# Designing a nanobody against a Hafnia DUF1883 protein

The target is the DUF1883 domain-containing protein from Hafnia.

Target sequence: MCHSRQYLKAGCSFKITCSQPIVVLVMSDTNLLSYNSGRGANYYGGFFTHFPAILEVPCDGHWNVLLETREFPMRKFQYSIDIIHEKEVSEI

Starting nanobody, numbered sequentially along the chain: QVQLVESGGGLVQAGGSLRLSCAASGSISNFLAIGWYRQAPGKQRELVAAIWNDGLINYADSVKGRFTLSRDNAKNTVYLQMNSLKPEDTAVYYCNVILRRIYWGQGTQVTVSS

The predicted pose of the binder on its target:
């Protein structure tokens, strides 16, 4: 499992690339802790086979992205987790 | 590989205090979150407290103001100070770290008698 935790404003997105198909989940801090305990949690994302995968955050806060392999343990896979910030401030 | 060893559990009367320790063997420098969960008989496991890699701490509402989570980076150890203990705090307490993998300790029993 690979992860990134960022404080993000609504409209920012995670940009995910990966050398193989992978499960990508996004959730808030409190939902990650609930998920980790085995309780129900609110999260989004899913299984991705095409990249980049773009996952927008719906509100301001700490957001967690998790990359999970569903298959057998593999050799190292290559991945990136980048942030797309909301486009430039609209003086427009 | 990371192994987690909990200690500090035991029997205590209501209103008493205990301090739990979780010592990690192996590197946890890249952790996402470290904390404590508990499971009472017949119940689902639940969060007690967790500290994130930026120092933010989440507490379950049921323990807020009574329990304090702290970390000693030099000793690779996380502590849970439990004050004003109640019978409903009776459970097995598990240390957990979220890293590249999720690691659980074997648990330490806390029993709070009336």
């Amino acid at each position: 499992m690979c992860h990134s935790r960022q404080y993000l404003k609504a409209g920012c997105s995670f940009k995910i690339t990966c050398s193989q198909p992978i499960v990508v989940l996004v959730m808030s801090d409190t939902n990650l802790l609930s998920y980790n305990s085995g309780r129900g949690a609110n999260y989004y994302g899913g299984f991705f086979t095409h990249f980049p995968a773009i996952l927008e955050v719906p509100c301001d806060g700490h957001w967690n992205v998790l990359l999970e392999t569903r298959e057998f343990p593999m050799r190292k896979f290559q991945y990136s987790i980048d942030i797309i910030h909301e486009k430039e401030v609209s003086e427009i | 590989q990371v192994q987690l060893v909990e200690s500090g559990g035991g029997l205590v009367q209501a209103g008493g205090s205990l301090r739990l320790s979780c010592a990690a063997s192996g590197s946890i420098s890249n952790f996402l979150a470290i904390g404590w969960y508990r499971q009472a008989p017949g119940k689902q496991r639940e969060l007690v407290a967790a500290i994130w890699n930026d120092g933010l701490i989440n507490y379950a509402d049921s323990v807020k103001g009574r329990f304090t989570l702290s970390r000693d980076n030099a000793k690779n150890t996380v502590y849970l100070q439990m004050n004003s203990l109640k019978p409903e705090d009776t459970a097995v307490y598990y240390c957990n770290v979220i890293l590249r993998r999720i690691y659980w300790g074997q648990g330490t029993q806390v029993t709070v008698s009336s």

Every structure and effect on binding described here is a computed estimate, plausible perhaps, but never measured.

1. N58L in the binder's CDR2 is predicted to make a far poorer binder than the starting sequence, our first working design. Asn58 rests against target Leu33, but with leucine there the nanobody has no reliable predicted placement. A hydrophobic neighbour is apparently not reason enough to make this position hydrophobic.

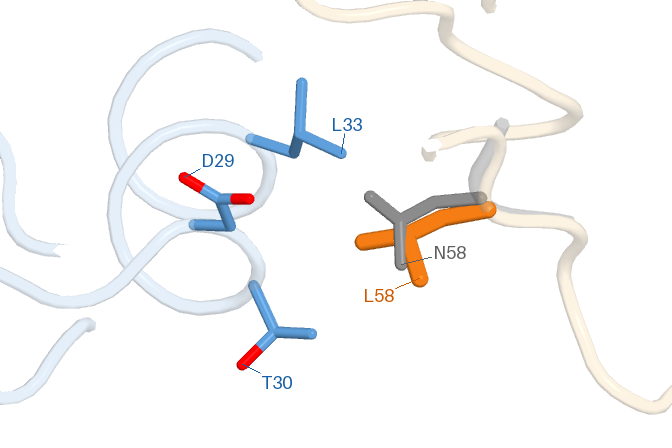
N58L near target Asp29, Thr30 and Leu33, with the old side chain gray, the new one orange and target residues blue. In every panel, a dashed line is a polar contact in that particular model; the description keeps to bonds found in a majority of the models.

2. For I98L in CDR3, the computed outcome against the working design is negative. Ile98 lies against target Asn36, whereas leucine leans on target Leu32. Binder Tyr37 and Trp104 also lose their packing against Asn36, and a new contact there from binder Ile102 seems not to compensate.

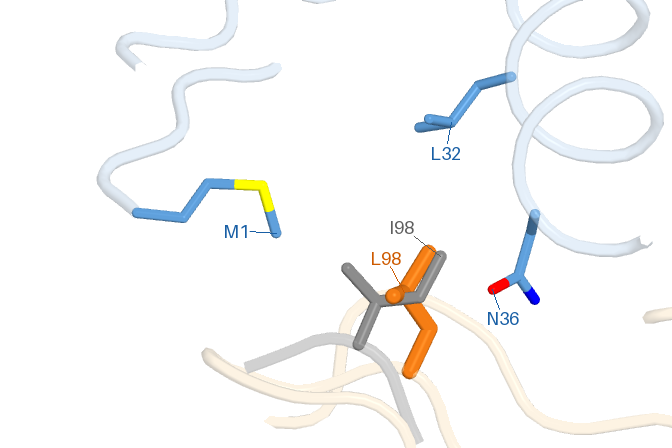
I98L beside target Met1, Leu32 and Asn36.

3. The L32Y design is expected to bind far more weakly than the working design. The binder's Leu32, in CDR1, sits against His3 and Arg5 on a target strand. Tyrosine leaves no trustworthy model of the complex, perhaps because its ring is too large for the space.

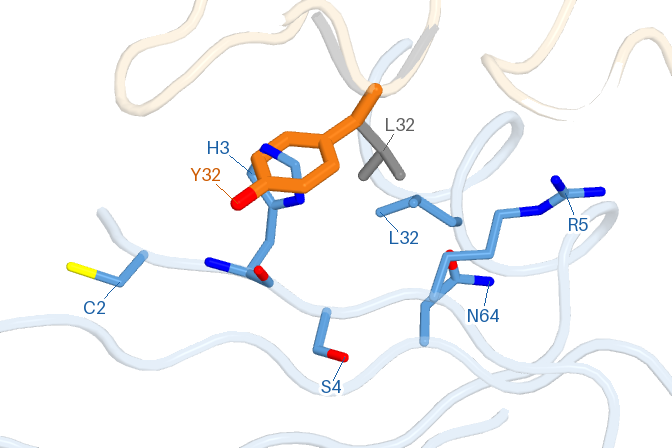
L32Y with target His3, Arg5, Leu32 and Asn64.

4. N96V in CDR3 gives a much poorer predicted binder. Asn96 hydrogen-bonds to Asn36 on the target's helix, something a valine side chain cannot do. Losing that polar pairing may be why the binding arrangement becomes uncertain.

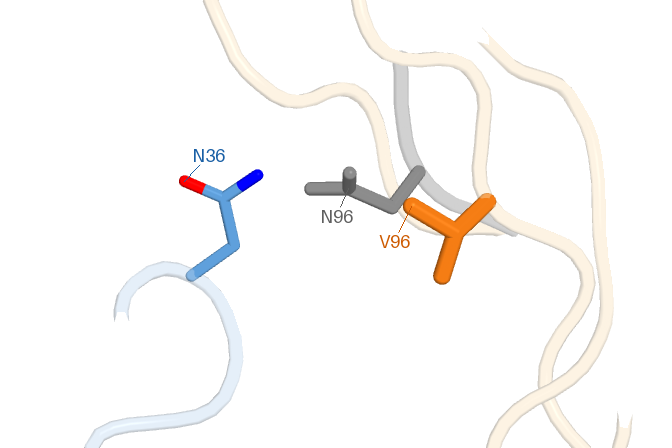
N96V next to target Asn36.

5. Computed against the working design, R100V in CDR3 is strongly negative for binding. Arg100 forms a backbone-to-backbone hydrogen bond with target Met1, while the valine design finds no dependable fit. That bond needs no particular side chain, so valine's branching close to the backbone may instead disturb the loop's shape.

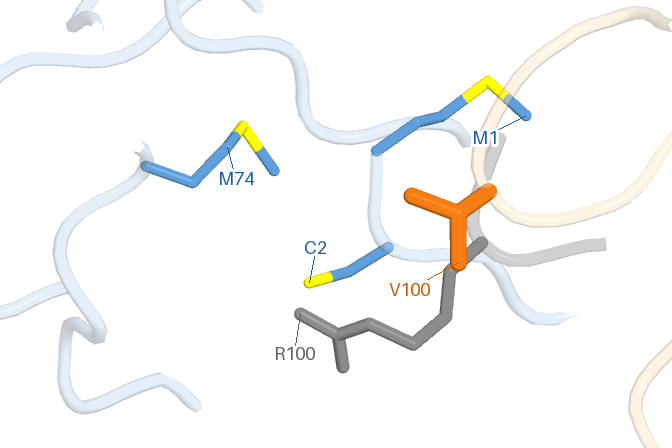
R100V with target Met1, Cys2 and Met74.

6. With W52D in CDR2, much weaker binding is expected. Trp52 spans target Arg5, Asp29, Leu32 and Leu33, and without it the model cannot place the binder with confidence. Aspartate removes a broad nonpolar surface and would put a negative charge near Asp29, both plausible penalties.

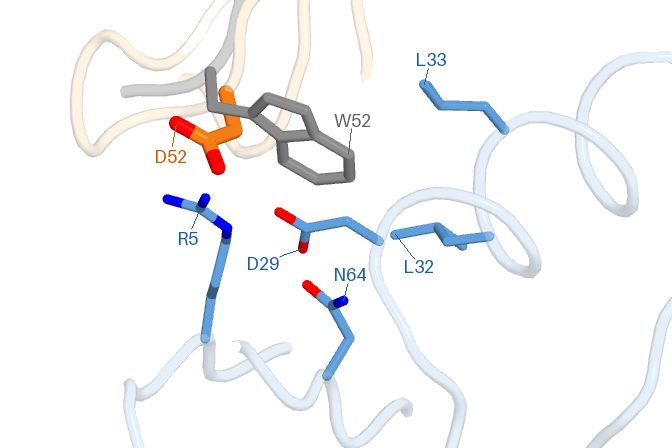
W52D among target Arg5, Asp29, Leu32 and Leu33.

7. N58D is modelled as a far poorer binder too. In place of a complex with Asn58 against target Leu33, the prediction offers no convincing arrangement. Aspartate is nearly the same shape as asparagine, so suspicion falls on its charge, which may sit badly beside target Leu33 and Asp29.

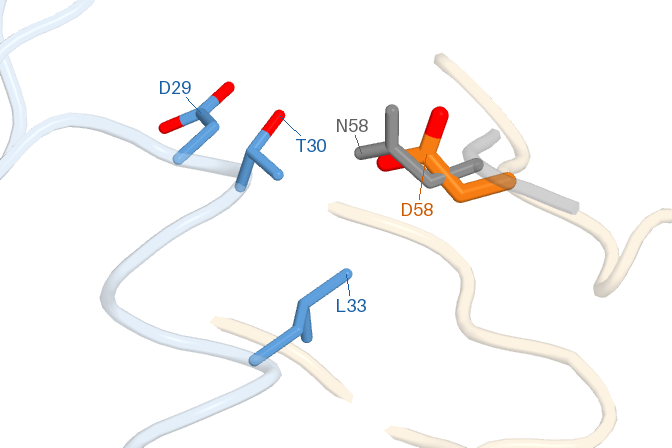
N58D near target Asp29, Thr30 and Leu33.

8. The computed outcome of N30K in CDR1 is flat, and the replacement is not kept. Asn30 only grazes target His3, and lysine finds no lasting partner. Elsewhere, binder Ile98 gains contact with target Leu33 and binder Leu99 with target Met1 and His3, while binder Trp104 leaves target Asn36, with no evident net effect.

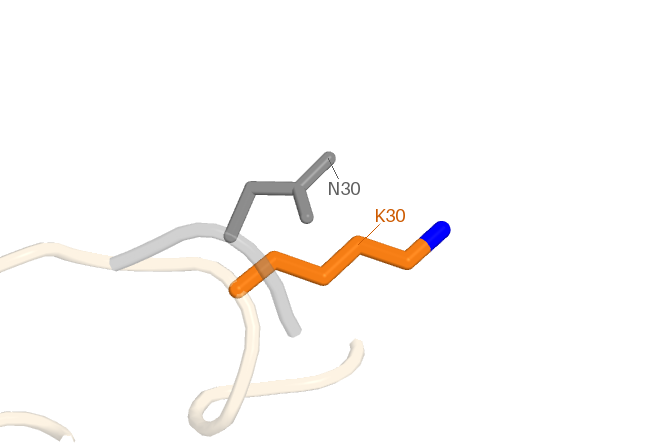
N30K, with no target residue close enough to be drawn.

9. The W52F design is predicted to bind more strongly, and it becomes the working design. Phenylalanine keeps tryptophan's contacts with target Arg5, Asp29, Leu32 and Leu33, and binder Ile98 now reaches target Leu32 as well. The smaller aromatic ring may cover the same patch while letting its neighbours settle closer.

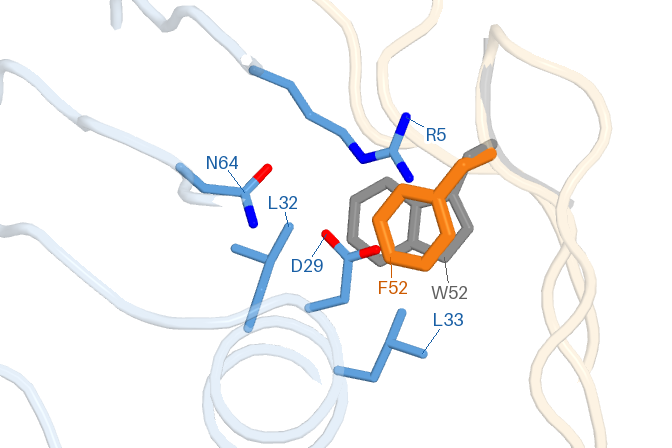
W52F among target Arg5, Asp29, Leu32 and Leu33.

10. I98L, now alongside Phe52, is predicted to give a far poorer binder than the working design. Both isomers touch target Leu32 and Asn36, and binder Tyr37 even gains a hydrogen bond to the backbone of target Leu33. The contacts do not explain the drop, though a second setback suggests that isoleucine's shape matters here.

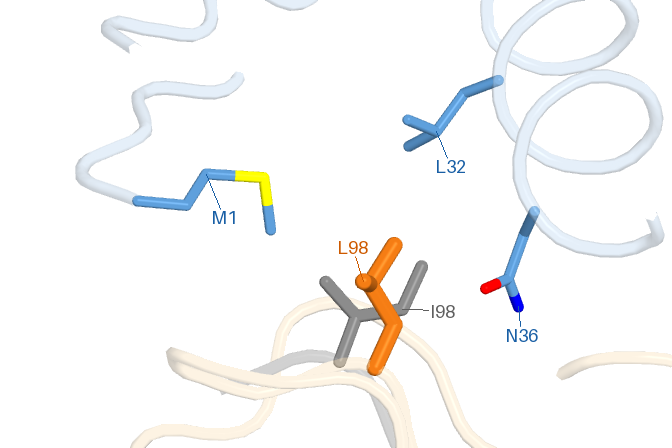
I98L with target Met1, Leu32 and Asn36.

11. The computed outcome of R100L is negative for binding. The backbone bond to target Met1 survives, binder Tyr37 gains the bond to target Leu33, and binder Ile102 meets target Asn36. Meanwhile, hydrogen bonds from binder Asn53 to target Arg5 and binder Asp54 to target His62 disappear. With valine also unfavorable, the trouble may be a hydrophobic side chain at position 100.

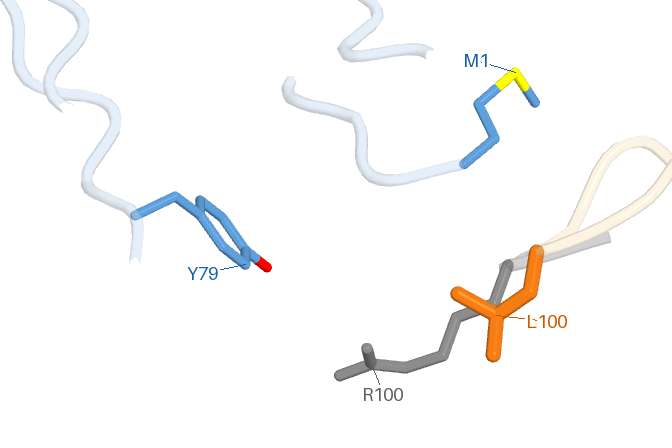
R100L beside target Met1 and Tyr79.

12. The L56V design is expected to bind on par with the working design, which stays unchanged. Either side chain at this CDR2 position just brushes target Arg5 and His62. Binder Asn53 and Asp54 again lose those hydrogen bonds, and binder Leu99 loses its backbone bond to target His3, suggesting that none is decisive.

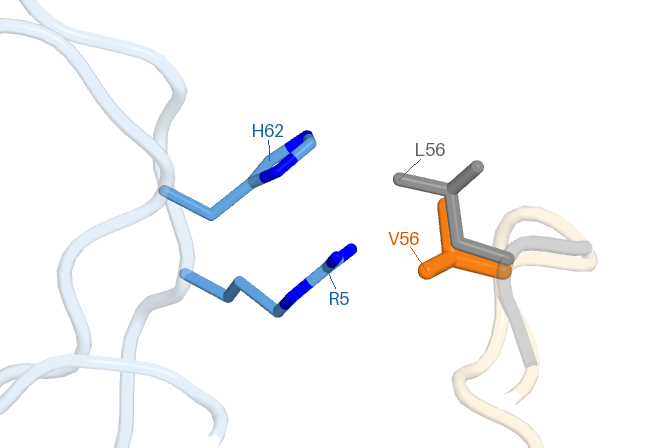
L56V near target Arg5 and His62.

13. L99H in CDR3 leaves predicted binding about level and is not carried forward. Leu99's backbone bond to target His3 gives way to glancing contact with Met1 and His3. The same Asn53 and Asp54 bonds vanish from the binder, while its Tyr37 bonds to the backbone of target Leu33, an apparently even trade.

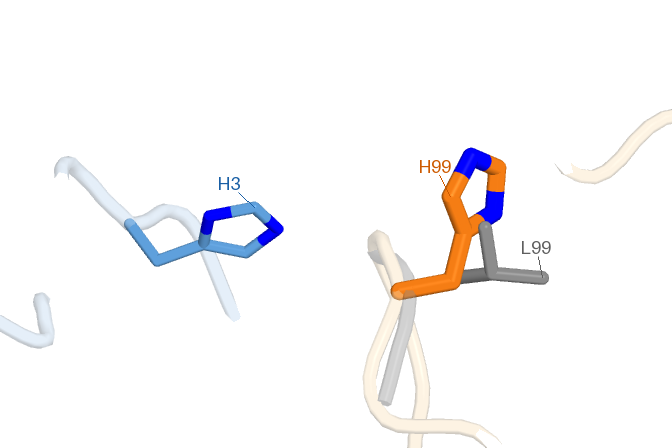
L99H next to target His3.

14. For F52P, the computed outcome is strongly negative. The ring that covers target Arg5, Asp29, Leu32 and Leu33 is gone, and no credible complex emerges. Proline offers much less surface and restricts the backbone, so it may also distort CDR2.

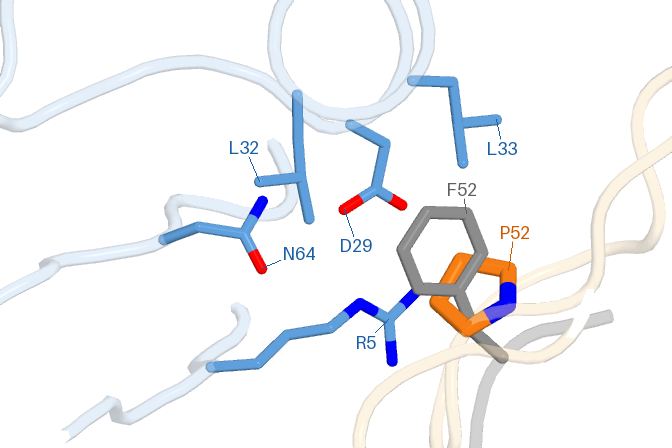
F52P among target Arg5, Asp29, Leu32 and Leu33.

15. The R100K design is expected to bind about as well as the working design, so arginine stays. Lysine preserves the backbone bond to target Met1, although binder Ile102 loses touch with that residue. One long, positively charged side chain seems able to stand in for the other.

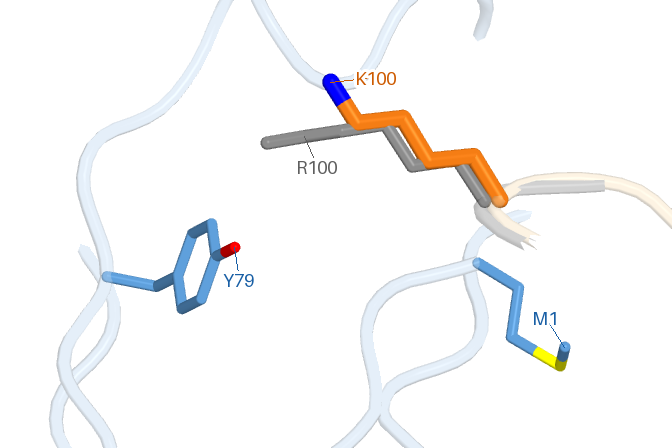
R100K beside target Met1 and Tyr79.

16. L32T in the binder is predicted to weaken binding greatly. Threonine still touches target His3 and Arg5 and adds a hydrogen bond to His3, but both it and binder Phe52 lose contact with target Leu32. Binder Ile98 parts from target Asn36, and binder Leu99 loses its bond to His3. New contacts from framework Tyr37, Arg45 and Glu46 to target Leu33, Asn36 and Arg39, respectively, apparently cannot make up for the lost nonpolar packing.

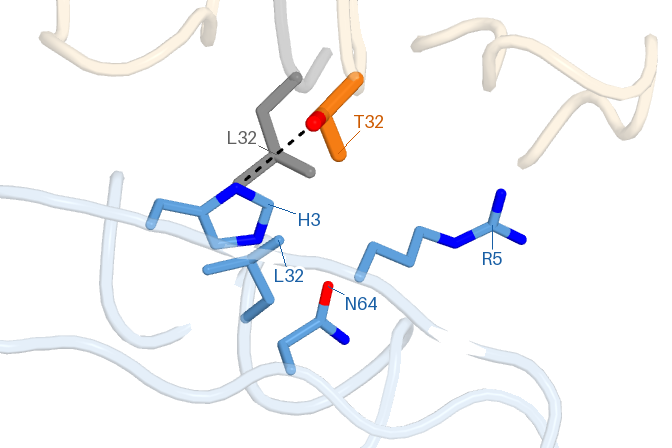
L32T with target His3, Arg5, Leu32 and Asn64.

17. Computed against the working design, N96E is strongly negative. Asn96 hydrogen-bonds to target Asn36, whereas glutamate leaves the binder's placement unresolved. Since valine also fares badly, this spot probably needs a short, neutral, polar side chain.

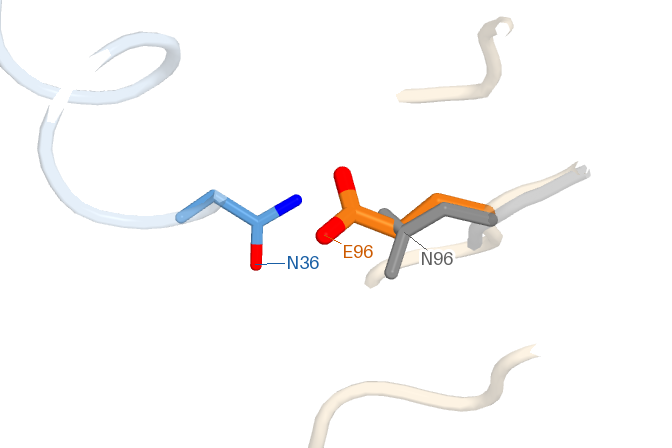
N96E next to target Asn36.

18. The R100D design is expected to bind more strongly, and it takes over as the working design. The backbone bond to target Met1 remains. Binder Asn30 gains a backbone hydrogen bond to target His3, binder Tyr37 bonds to the backbone of target Leu33, and binder Ile102 shifts from Met1 to Asn36. The binder's Asn53 and Asp54 lose their hydrogen bonds to Arg5 and His62. R100L shares many of these changes, so contacts explain the gain only in part; aspartate may favor a helpful loop shape.

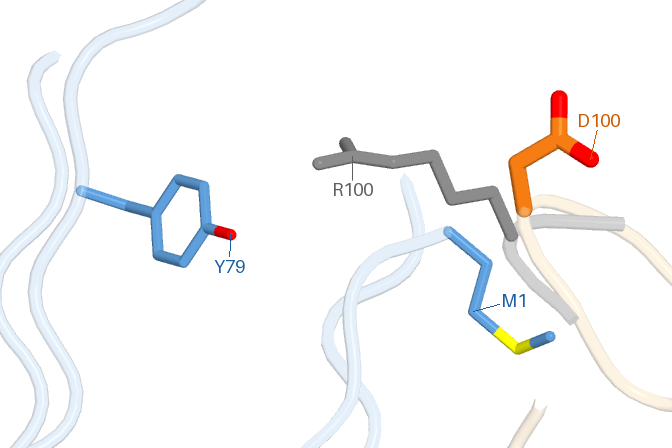
R100D beside target Met1 and Tyr79.

19. F52L is predicted to make a far poorer binder than the new working design. Where phenylalanine covers target Arg5, Asp29, Leu32 and Leu33, leucine merely skims Leu33, and binder Ile102 loses its contact with target Asn36. Being hydrophobic seems insufficient without the reach and flat face of an aromatic ring.

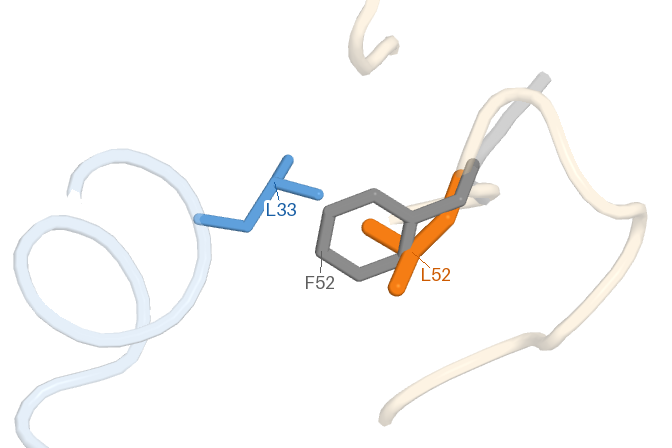
F52L next to target Leu33.

The best design overall carries W52F and R100D. It is predicted to bind far better than the starting nanobody, with a confidently modelled interface.

Final sequence: QVQLVESGGGLVQAGGSLRLSCAASGSISNFLAIGWYRQAPGKQRELVAAIFNDGLINYADSVKGRFTLSRDNAKNTVYLQMNSLKPEDTAVYYCNVILDRIYWGQGTQVTVSS

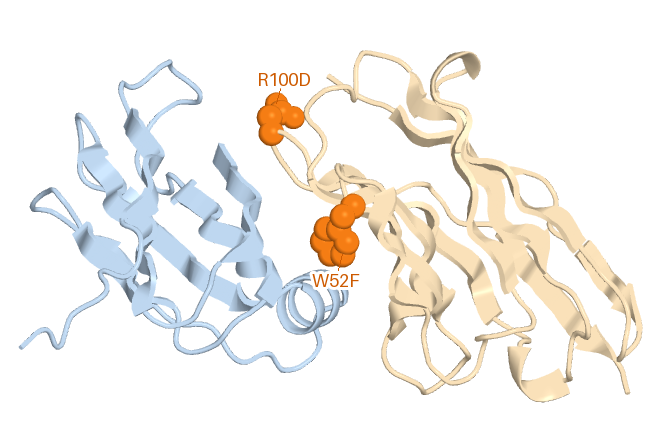
The whole final complex, with the target pale blue, the binder pale orange and the W52F and R100D side chains as orange spheres.

The predictions favor a binder that covers Leu32 and Leu33 on the target's helix, along with His3 and Arg5 on the nearby strand. That calls for an aromatic ring at binder position 52, preferably phenylalanine, supported by leucine at 32 and isoleucine at 98. Binder Leu47, Ala50 and Asn58 also meet target Leu33, and binder Asp54 forms a salt bridge with target Arg5.

Around that patch, the models favor polar partners for target Asn36, supplied by binder Asn96 and Tyr37, plus backbone hydrogen bonds to target Met1, His3 and Arg39. At binder position 100, aspartate does best, arginine and lysine are tolerated, and valine and leucine do worse. Positions 30, 56 and 99 each accept the one replacement tried, without benefit.

The predictions argue against removing the aromatic ring at 52, resizing binder Leu32, swapping Ile98 for leucine, or making Asn58 or Asn96 hydrophobic or acidic. Extra hydrogen bonds look like a poor bargain when they cost packing against the target's helix.